# Fitting a nanobody to a bacterial CBS domain protein

A surface that mixes greasy and charged side chains poses an awkward problem. Its leucines favor being covered, but covering the neighboring aspartates and arginines strips away water that a binder must replace with polar partners. Our target, a bacterial CBS domain-containing protein, offers such a surface, spread over helices and loops.

Target sequence: MGGYDAAAIRQLVEHSAAAGTLDRQNHEALAGALDLQTLTLGDLLPQGQHPVKVAPDADVEAVQNAAACSGHLRILVQPDHTPESVPGVVHVRDTLTMEPSAPIQPLIQQALTLPSTTPLHEALASMRRNSRQLAAVTQDNRFTGVVTLTDVLRGVLPRAA

Starting nanobody: QVQLVESGGGSVQAGGSLRLSCAASGYANYIPFMAWFRQAPGKGDERVAVIRRYNGETNYADSVKGRFTISQDNAKNTVYLQMNSLKPEDTALYYCASLSIPPGRPLETNWGQGTQVTVSS

A model of the two together, with the target as the first chain:
């Protein structure tokens, strides 16, 4: 479980007030206006970046190269001509015993799909219930990116007492 | 770390218009929210406008509704504040703020240095 956003926000507020580097009104106003309890999956997606993917007719070598170049162990599978379709997923570990030219179709798993408006706590519950470490995010029924369970956990904040 | 740089401030007569820009750099692709604040002489800070970047949702202070518009250009990691029908009470230091969620790092709030807007009668 990665760093927790609630603790980080609280520490930043206390540090800034103690150090006198930020106007308390400015800090509290931003924090209040951006109630972190209302973050959704869309808020976790990077702006202007595209996920690493391969075509469905790719071979094992293509998946391994994509993983090596990106550092990602889960590689998305999506046709080039339908970039808004929900992708499949291939985990690189599933390729390790296969020939480099072998097709990847037997390895493709269906991605769990959640709307961008899904609150993070609901996304966490869904991912845990479905035993998924990765979810595809849609906006207006079109694929817009992926989130990991780690990303969602980082974004979940307990309400301050 | 995210850095925010404002521009577009200046002097204008009442009824005029100005357009402010706030350019984000650093982990700029991981900023779900950006906002404009202002601090008028002798007054506290006021949140002017907020944008939720992934879907474009906005929120405005009552004092500027209908006159100011926040917008974004995600390709440039820049948000804008179009200010129309300016009034002398809009005179203030305008600055932007962001909430960022960079990979492998805690949530961060970032503040720009600000750009002065002066509206004369």
């Amino acid at each position: 479980m990665g760093g927790y956003d609630a603790a980080a926000i609280r520490q930043l507020v206390e540090h800034s007030a103690a150090a006198g580097t930020l106007d308390r009104q400015n800090h509290e106003a931003l924090a209040g206006a951006l109630d972190l309890q209302t973050l959704t999956l869309g808020d976790l997606l990077p702006q202007g970046q595209h996920p690493v993917k391969v075509a469905p007719d790719a071979d094992v070598e293509a998946v391994q190269n994509a993983a090596a170049c990106s550092g990602h162990l889960r590689i998305l599978v999506q046709p080039d001509h339908t970039p808004e379709s929900v992708p499949g997923v291939v985990h690189v570990r599933d390729t390790l015993t296969m020939e480099p030219s072998a097709p990847i179709q037997p390895l493709i798993q269906q991605a769990l799909t959640l709307p961008s408006t899904t609150p993070l706590h609901e996304a966490l519950a869904s991912m845990r219930r479905n035993s998924r470490q990765l979810a595809a995010v849609t906006q207006d029924n079109r694929f817009t990116g992926v989130v990991t369970l780690t990303d969602v956990l980082r974004g979940v904040l307990p309400r301050a007492a | 770390q995210v850095q925010l740089v404002e521009s577009g401030g200046g002097s204008v007569q009442a009824g005029g218009s100005l357009r402010l820009s706030c350019a984000a750099s650093g982990y700029a692709n991981y900023i779900p929210f950006m906002a404009w604040f202002r601090q008028a002489p002798g007054k506290g800070d006021e949140r002017v406008a907020v944008i939720r970047r992934y879907n474009g949702e906005t929120n405005y202070a009552d004092s500027v509704k209908g006159r100011f518009t926040i917008s974004q250009d995600n390709a440039k990691n820049t948000v804008y504040l179009q200010m129309n029908s300016l009034k002398p009470e809009d005179t203030a230091l305008y600055y932007c703020a962001s909430l960022s969620i960079p990979p492998g790092r805690p949530l961060e709030t970032n503040w720009g240095q600000g750009t002065q807007v002066t509206v004369s009668s």

Residues are numbered sequentially along each chain, without an antibody numbering scheme. All structures and outcomes here, whether gains, losses or ties, are computed rather than measured. Each mutant is built from, and compared with, the best design so far, which we call the baseline.

## 1. I101→Y and T109→P

With both CDR3 mutations, the predicted interface is about as good as the baseline's. The binder's I101 packs against target L44, whereas tyrosine lies against target R154 and hydrogen-bonds to it through the backbone. Proline keeps the threonine's contact with target L30 and adds H27.

Elsewhere, binder Q39 gains a hydrogen bond to target R24, while binder R47 leaves target A33. The trades may simply cancel, and the baseline stays.

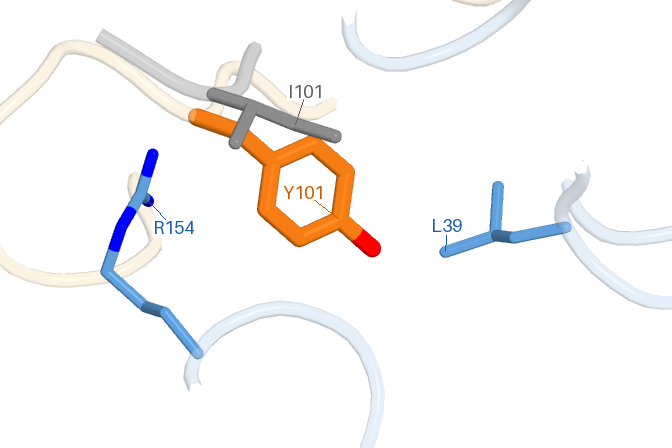
I101→Y near target L39 and R154, with the old binder laid onto the new pose; in close-ups, old side chains are gray, new ones orange and target residues blue. Each close-up shows one of several predicted models, with close polar atoms joined by dashes; only those that persist from model to model count as bonds in the text.

## 2. T109→P

Following T109→P alone, the complex is predicted to be less stable. The original threonine rests on target L30, but the mutant has no reliable placement, so its contacts cannot explain the loss. Since the same proline is tolerated alongside Y101, its effect may depend on the rest of CDR3. We keep the baseline.

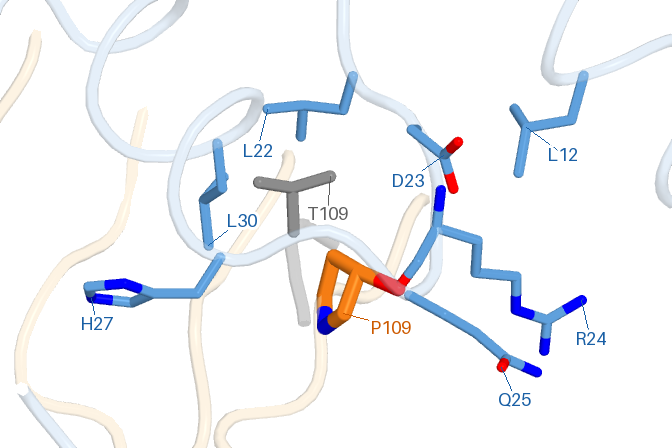
T109→P with target residues including L22, H27 and L30.

## 3. P103→R and T109→P

Modelled binding moves downward with this pair. The binder's P103 only grazes target R154, and T109 sits on target L30. The mutant's position on the target is too uncertain to read new contacts. T109→P already does worse alone, so we cannot blame the arginine, though it fails to rescue the design. Neither is kept.

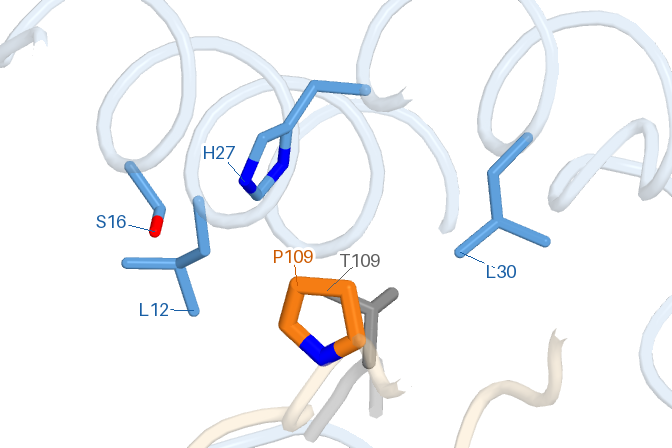
T109→P with target L12, S16, H27 and L30.

## 4. Y54→H

Y54→H, in CDR2, weakens predicted affinity. The tyrosine hydrogen-bonds to target T40 and the backbone of S116, while packing against G42, D43, S116 and Q139. With histidine, no convincing arrangement emerges. Its shorter, more polar side chain probably cannot cover the same surface and reach the same partners. Y54 stays.

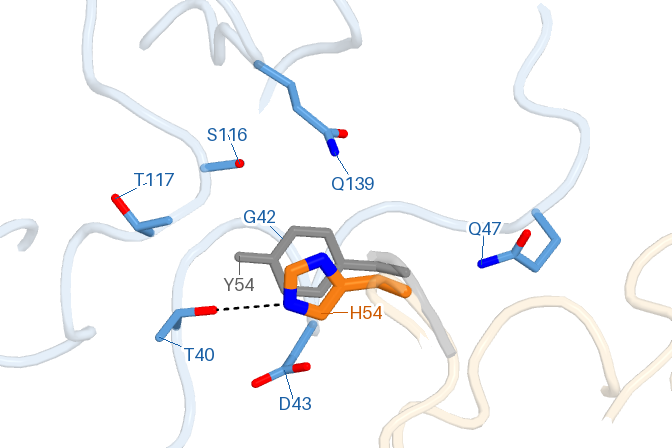
Y54→H among target T40, G42, D43, S116 and Q139.

## 5. P32→A

Take P32→A, in CDR1: it is expected to help binding. Both proline and alanine pack against target D43, so the contacts do not explain the gain. Perhaps removing the ring lets the loop settle more comfortably, with only a methyl group to accommodate. This mutant becomes the baseline.

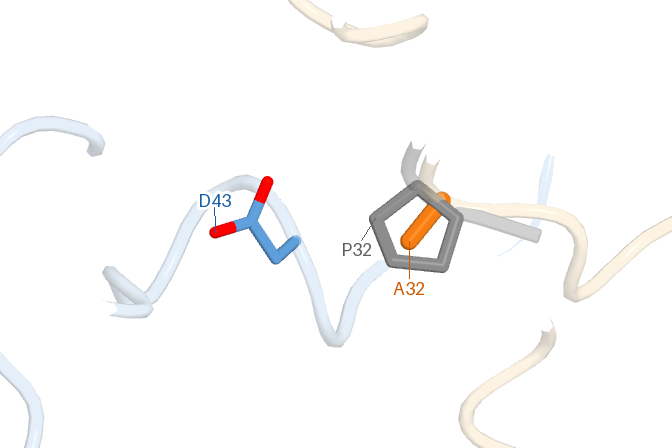
P32→A beside target D43.

## 6. F33→R

The predicted interface with F33→R is worse than the baseline's. This CDR1 phenylalanine packs against target L34, L39 and D43. Arginine forms a salt bridge with D43, but loses the leucines, and the binder shifts. Binder R52 already pairs with that aspartate in the baseline, so another positive charge is probably poor payment for lost hydrophobic packing. F33 stays.

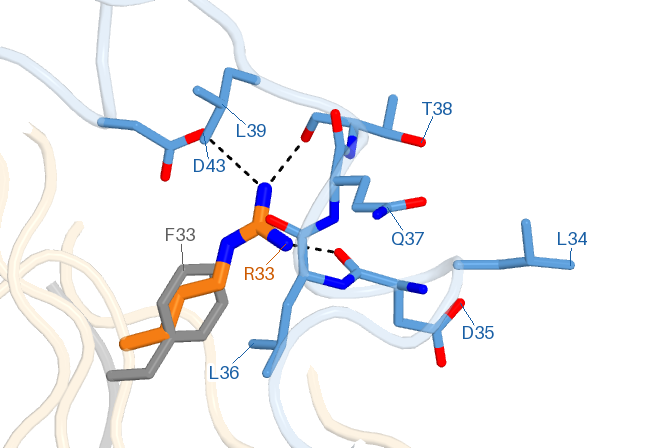
F33→R near target L34, L39 and D43.

## 7. Y54→L and P103→S

After these two mutations, the modelled complex is far less stable, with no dependable binding geometry. Leucine has no hydroxyl to reproduce Y54's side-chain hydrogen bonding around target T40 and S116. Binder P103, meanwhile, only brushes target D151 and R154. Given the histidine result, losing Y54 is the likelier cause, but this pair cannot separate the effects. Both are dropped.

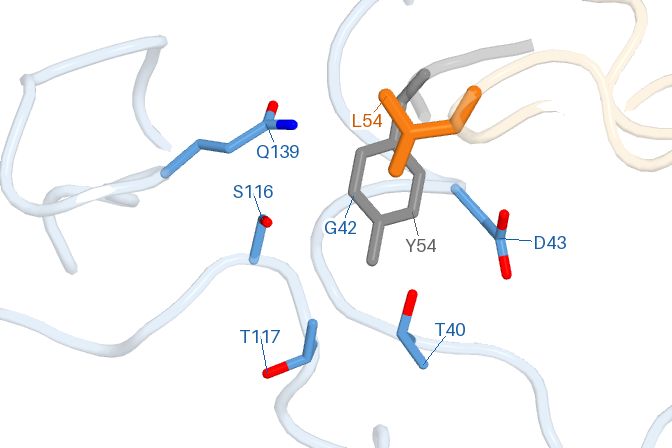
Y54→L near target T40, G42, D43, S116 and Q139.

## 8. Y30→N

According to the model, Y30→N lowers binding. The CDR1 tyrosine lies against target P46 and hydrogen-bonds to Q49. Asparagine hardly reaches P46 and loses the bond, suggesting that polarity is little use here without length. New backbone hydrogen bonds from binder G104 and L107 to target D151 and H27, respectively, do not make up the difference. We keep Y30.

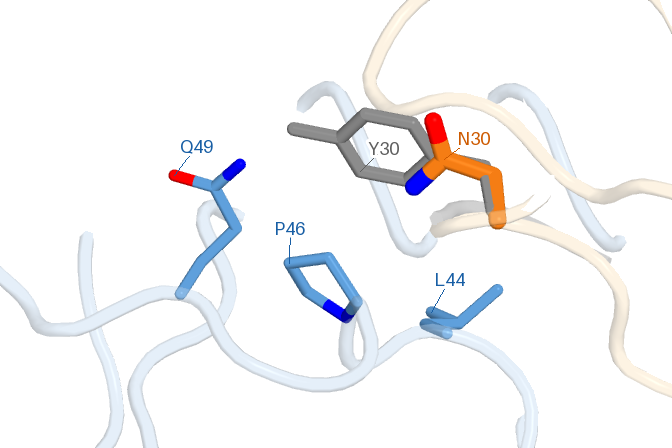
Y30→N near target L44, P46 and Q49.

## 9. Y30→M and L99→A

Together, these mutations reduce predicted affinity. Methionine preserves packing on target P46 but loses the hydrogen bond to Q49. In CDR3, alanine still touches target L34, though with less hydrophobic surface to offer than leucine. The binder shifts, and its T109 leaves target H27. Either mutation could be responsible, and neither is kept.

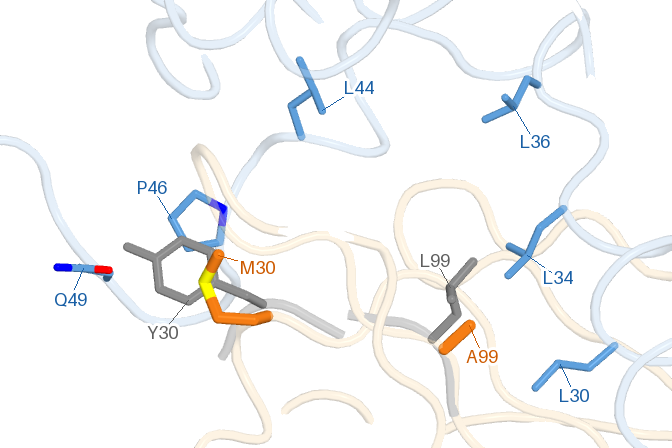
Y30→M and L99→A with target residues including L34, P46 and Q49.

## 10. R52→F and R53→M

Consider this CDR2 pair, which is predicted to hurt binding badly. Binder R52 forms a salt bridge with target D43 and a hydrogen bond to the T38 backbone. Binder R53 bonds to the target's L45 backbone and packs on Q47.

The mutant finds no trustworthy placement. Two hydrophobic side chains presumably leave those polar groups without partners, although we cannot divide the blame. Both arginines stay.

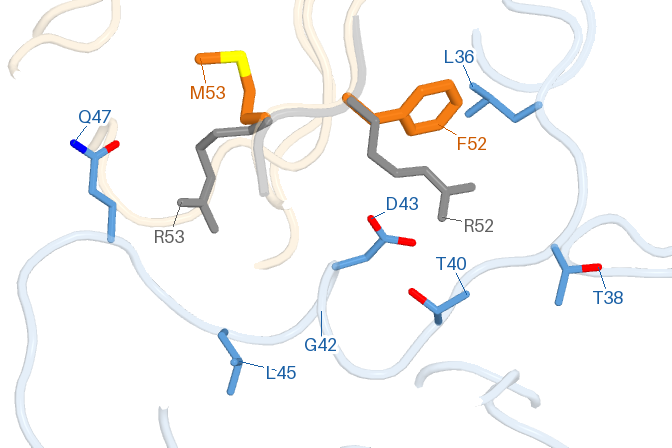
R52→F and R53→M near target T38, D43, L45 and Q47, with the mutant laid onto the earlier design's pose.

## 11. N59→D

With N59→D, the computed interface roughly matches the baseline's. Neither side chain at this CDR2 position makes lasting contact with the target, which probably explains why the added negative charge matters so little. The baseline is unchanged.

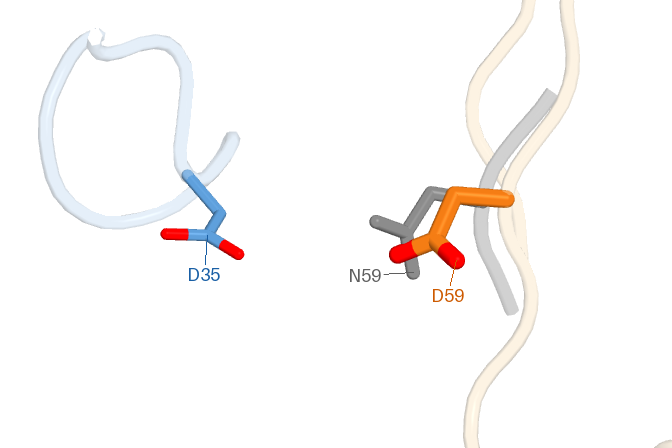
N59→D with target D35.

## 12. L107→M and T109→P

Following these CDR3 mutations, the complex is predicted to be more stable. Methionine retains the leucine's packing on target R159 and gains a backbone hydrogen bond to H27. Proline, like the threonine here, packs on target H27 and L30, and binder L99 now reaches L30 too.

The new bond comes from the main chain, which suggests a better-seated loop. Proline alone hurt an earlier baseline and methionine is untested alone, so credit goes to the pair. Both join A32 in the new baseline.

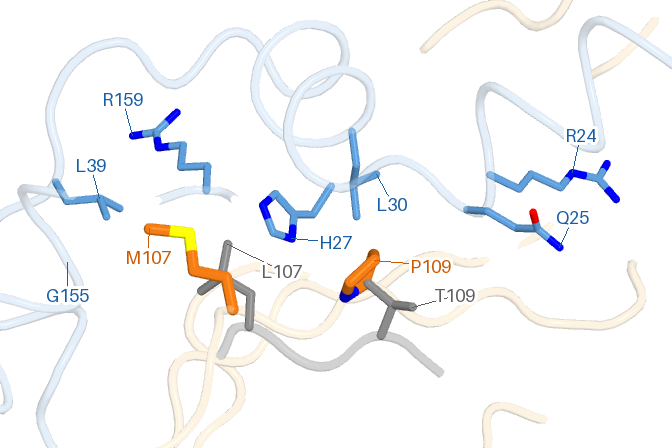
L107→M and T109→P near target H27, L30 and R159.

## 13. N29→M

Modelled binding barely moves after N29→M. The backbone-to-backbone hydrogen bond between this CDR1 position and target Q47 survives, and methionine adds packing on target P46 and Q49. Binder G104 gains a backbone bond to target R154, but binder M107 loses its bond to H27. Extra contact brings no clear benefit, so N29 stays.

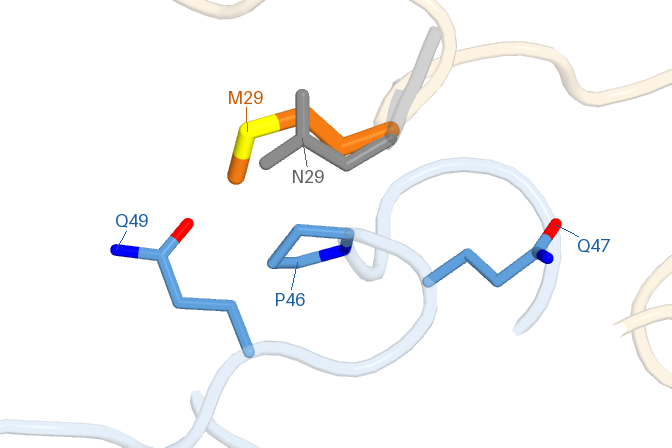
N29→M beside target P46, Q47 and Q49.

## 14. I101→Y and P103→R

This CDR3 combination improves predicted affinity. Tyrosine keeps the isoleucine's packing on target L39 and L44, while also packing against and hydrogen-bonding to H27. Where proline only skims target D151, arginine makes a backbone hydrogen bond to R154. Binder G104 also bonds backbone to backbone with target G155.

The gain comes despite binder R105 approaching the like-charged R154, and binder R47 losing a bond to target A33. In mutant 1, Y101 lacks this leucine packing, so the surrounding loop probably matters. Neither mutation is tested alone, and both enter the baseline.

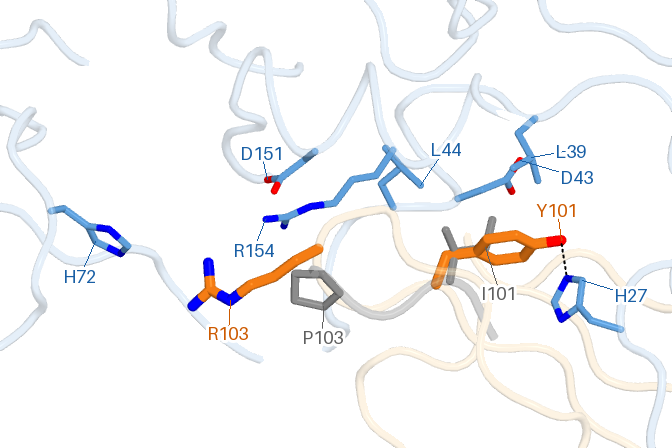
I101→Y and P103→R with target residues including H27, L39, L44 and R154.

## 15. R52→K

Now for R52→K, which is expected to damage binding severely. Arginine links the target's D43 side chain and T38 backbone, while the lysine mutant has no credible placement. Charge alone seems insufficient: arginine's broad guanidinium group can serve two partners in a way that lysine's single amino group may not. R52 stays.

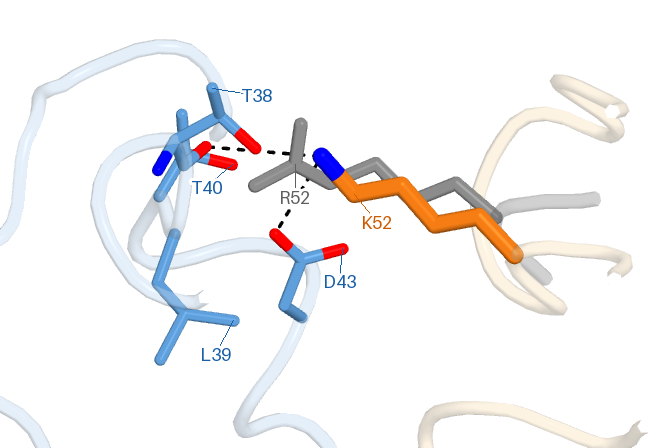
R52→K near target T38, L39, T40 and D43.

## 16. A32→N

The predicted interface with A32→N is far worse than the baseline's. Asparagine keeps the alanine's packing on target D43 and adds a hydrogen bond to its backbone, while binder R103 gains a salt bridge with target D151. However, binder R52 loses its bond to target T38, and binder Y101 comes off L44. The larger polar group probably disturbs its better-placed neighbors. We keep A32.

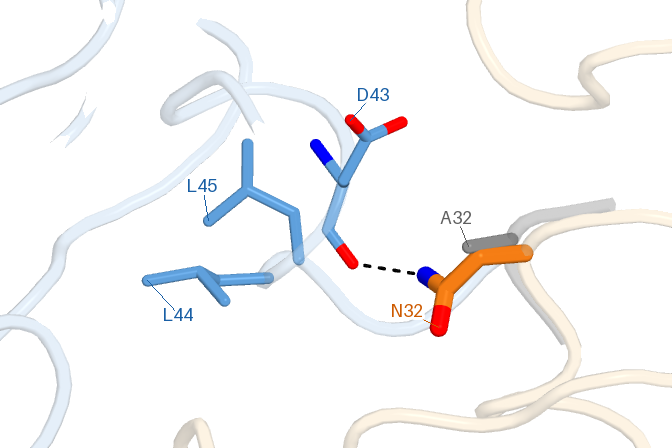
A32→N beside target D43, L44 and L45.

## What the predictions favor

The best design is mutant 14, carrying P32→A, I101→Y, P103→R, L107→M and T109→P. It is predicted to bind far better than the starting nanobody, with a confidently modelled interface.

Final nanobody: QVQLVESGGGSVQAGGSLRLSCAASGYANYIAFMAWFRQAPGKGDERVAVIRRYNGETNYADSVKGRFTISQDNAKNTVYLQMNSLKPEDTALYYCASLSYPRGRPMEPNWGQGTQVTVSS

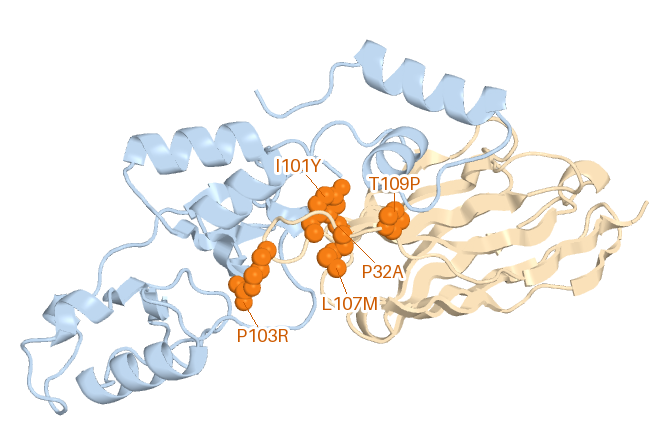
The final complex, with the target pale blue, the binder pale orange and side chains that differ from the start as orange spheres.

Around target T38, T40 and D43, the predictions favor precise polar partners: arginine at binder position 52 and tyrosine at 54. Beside them, position 32 does best with a small, nonpolar alanine. Position 30 prefers tyrosine against target P46, while 29 holds Q47 through its backbone and tolerates either side chain tried.

The target's leucines call for hydrophobic cover. Binder F33 lies over L36 and L39, and binder L99 and framework F37 cover L30 and L34, with W111 on L22 and L30. In CDR3, the favored changes come in pairs, M107 with P109 and then Y101 with R103, which together engage target H27, L30, L39, L44 and R154.

The predictions argue against lysine at 52, smaller replacements for Y54 or Y30, trading F33's packing for charge, and adding polar bulk at 32. A new hydrogen bond or salt bridge seems worthwhile only when the surrounding fit survives.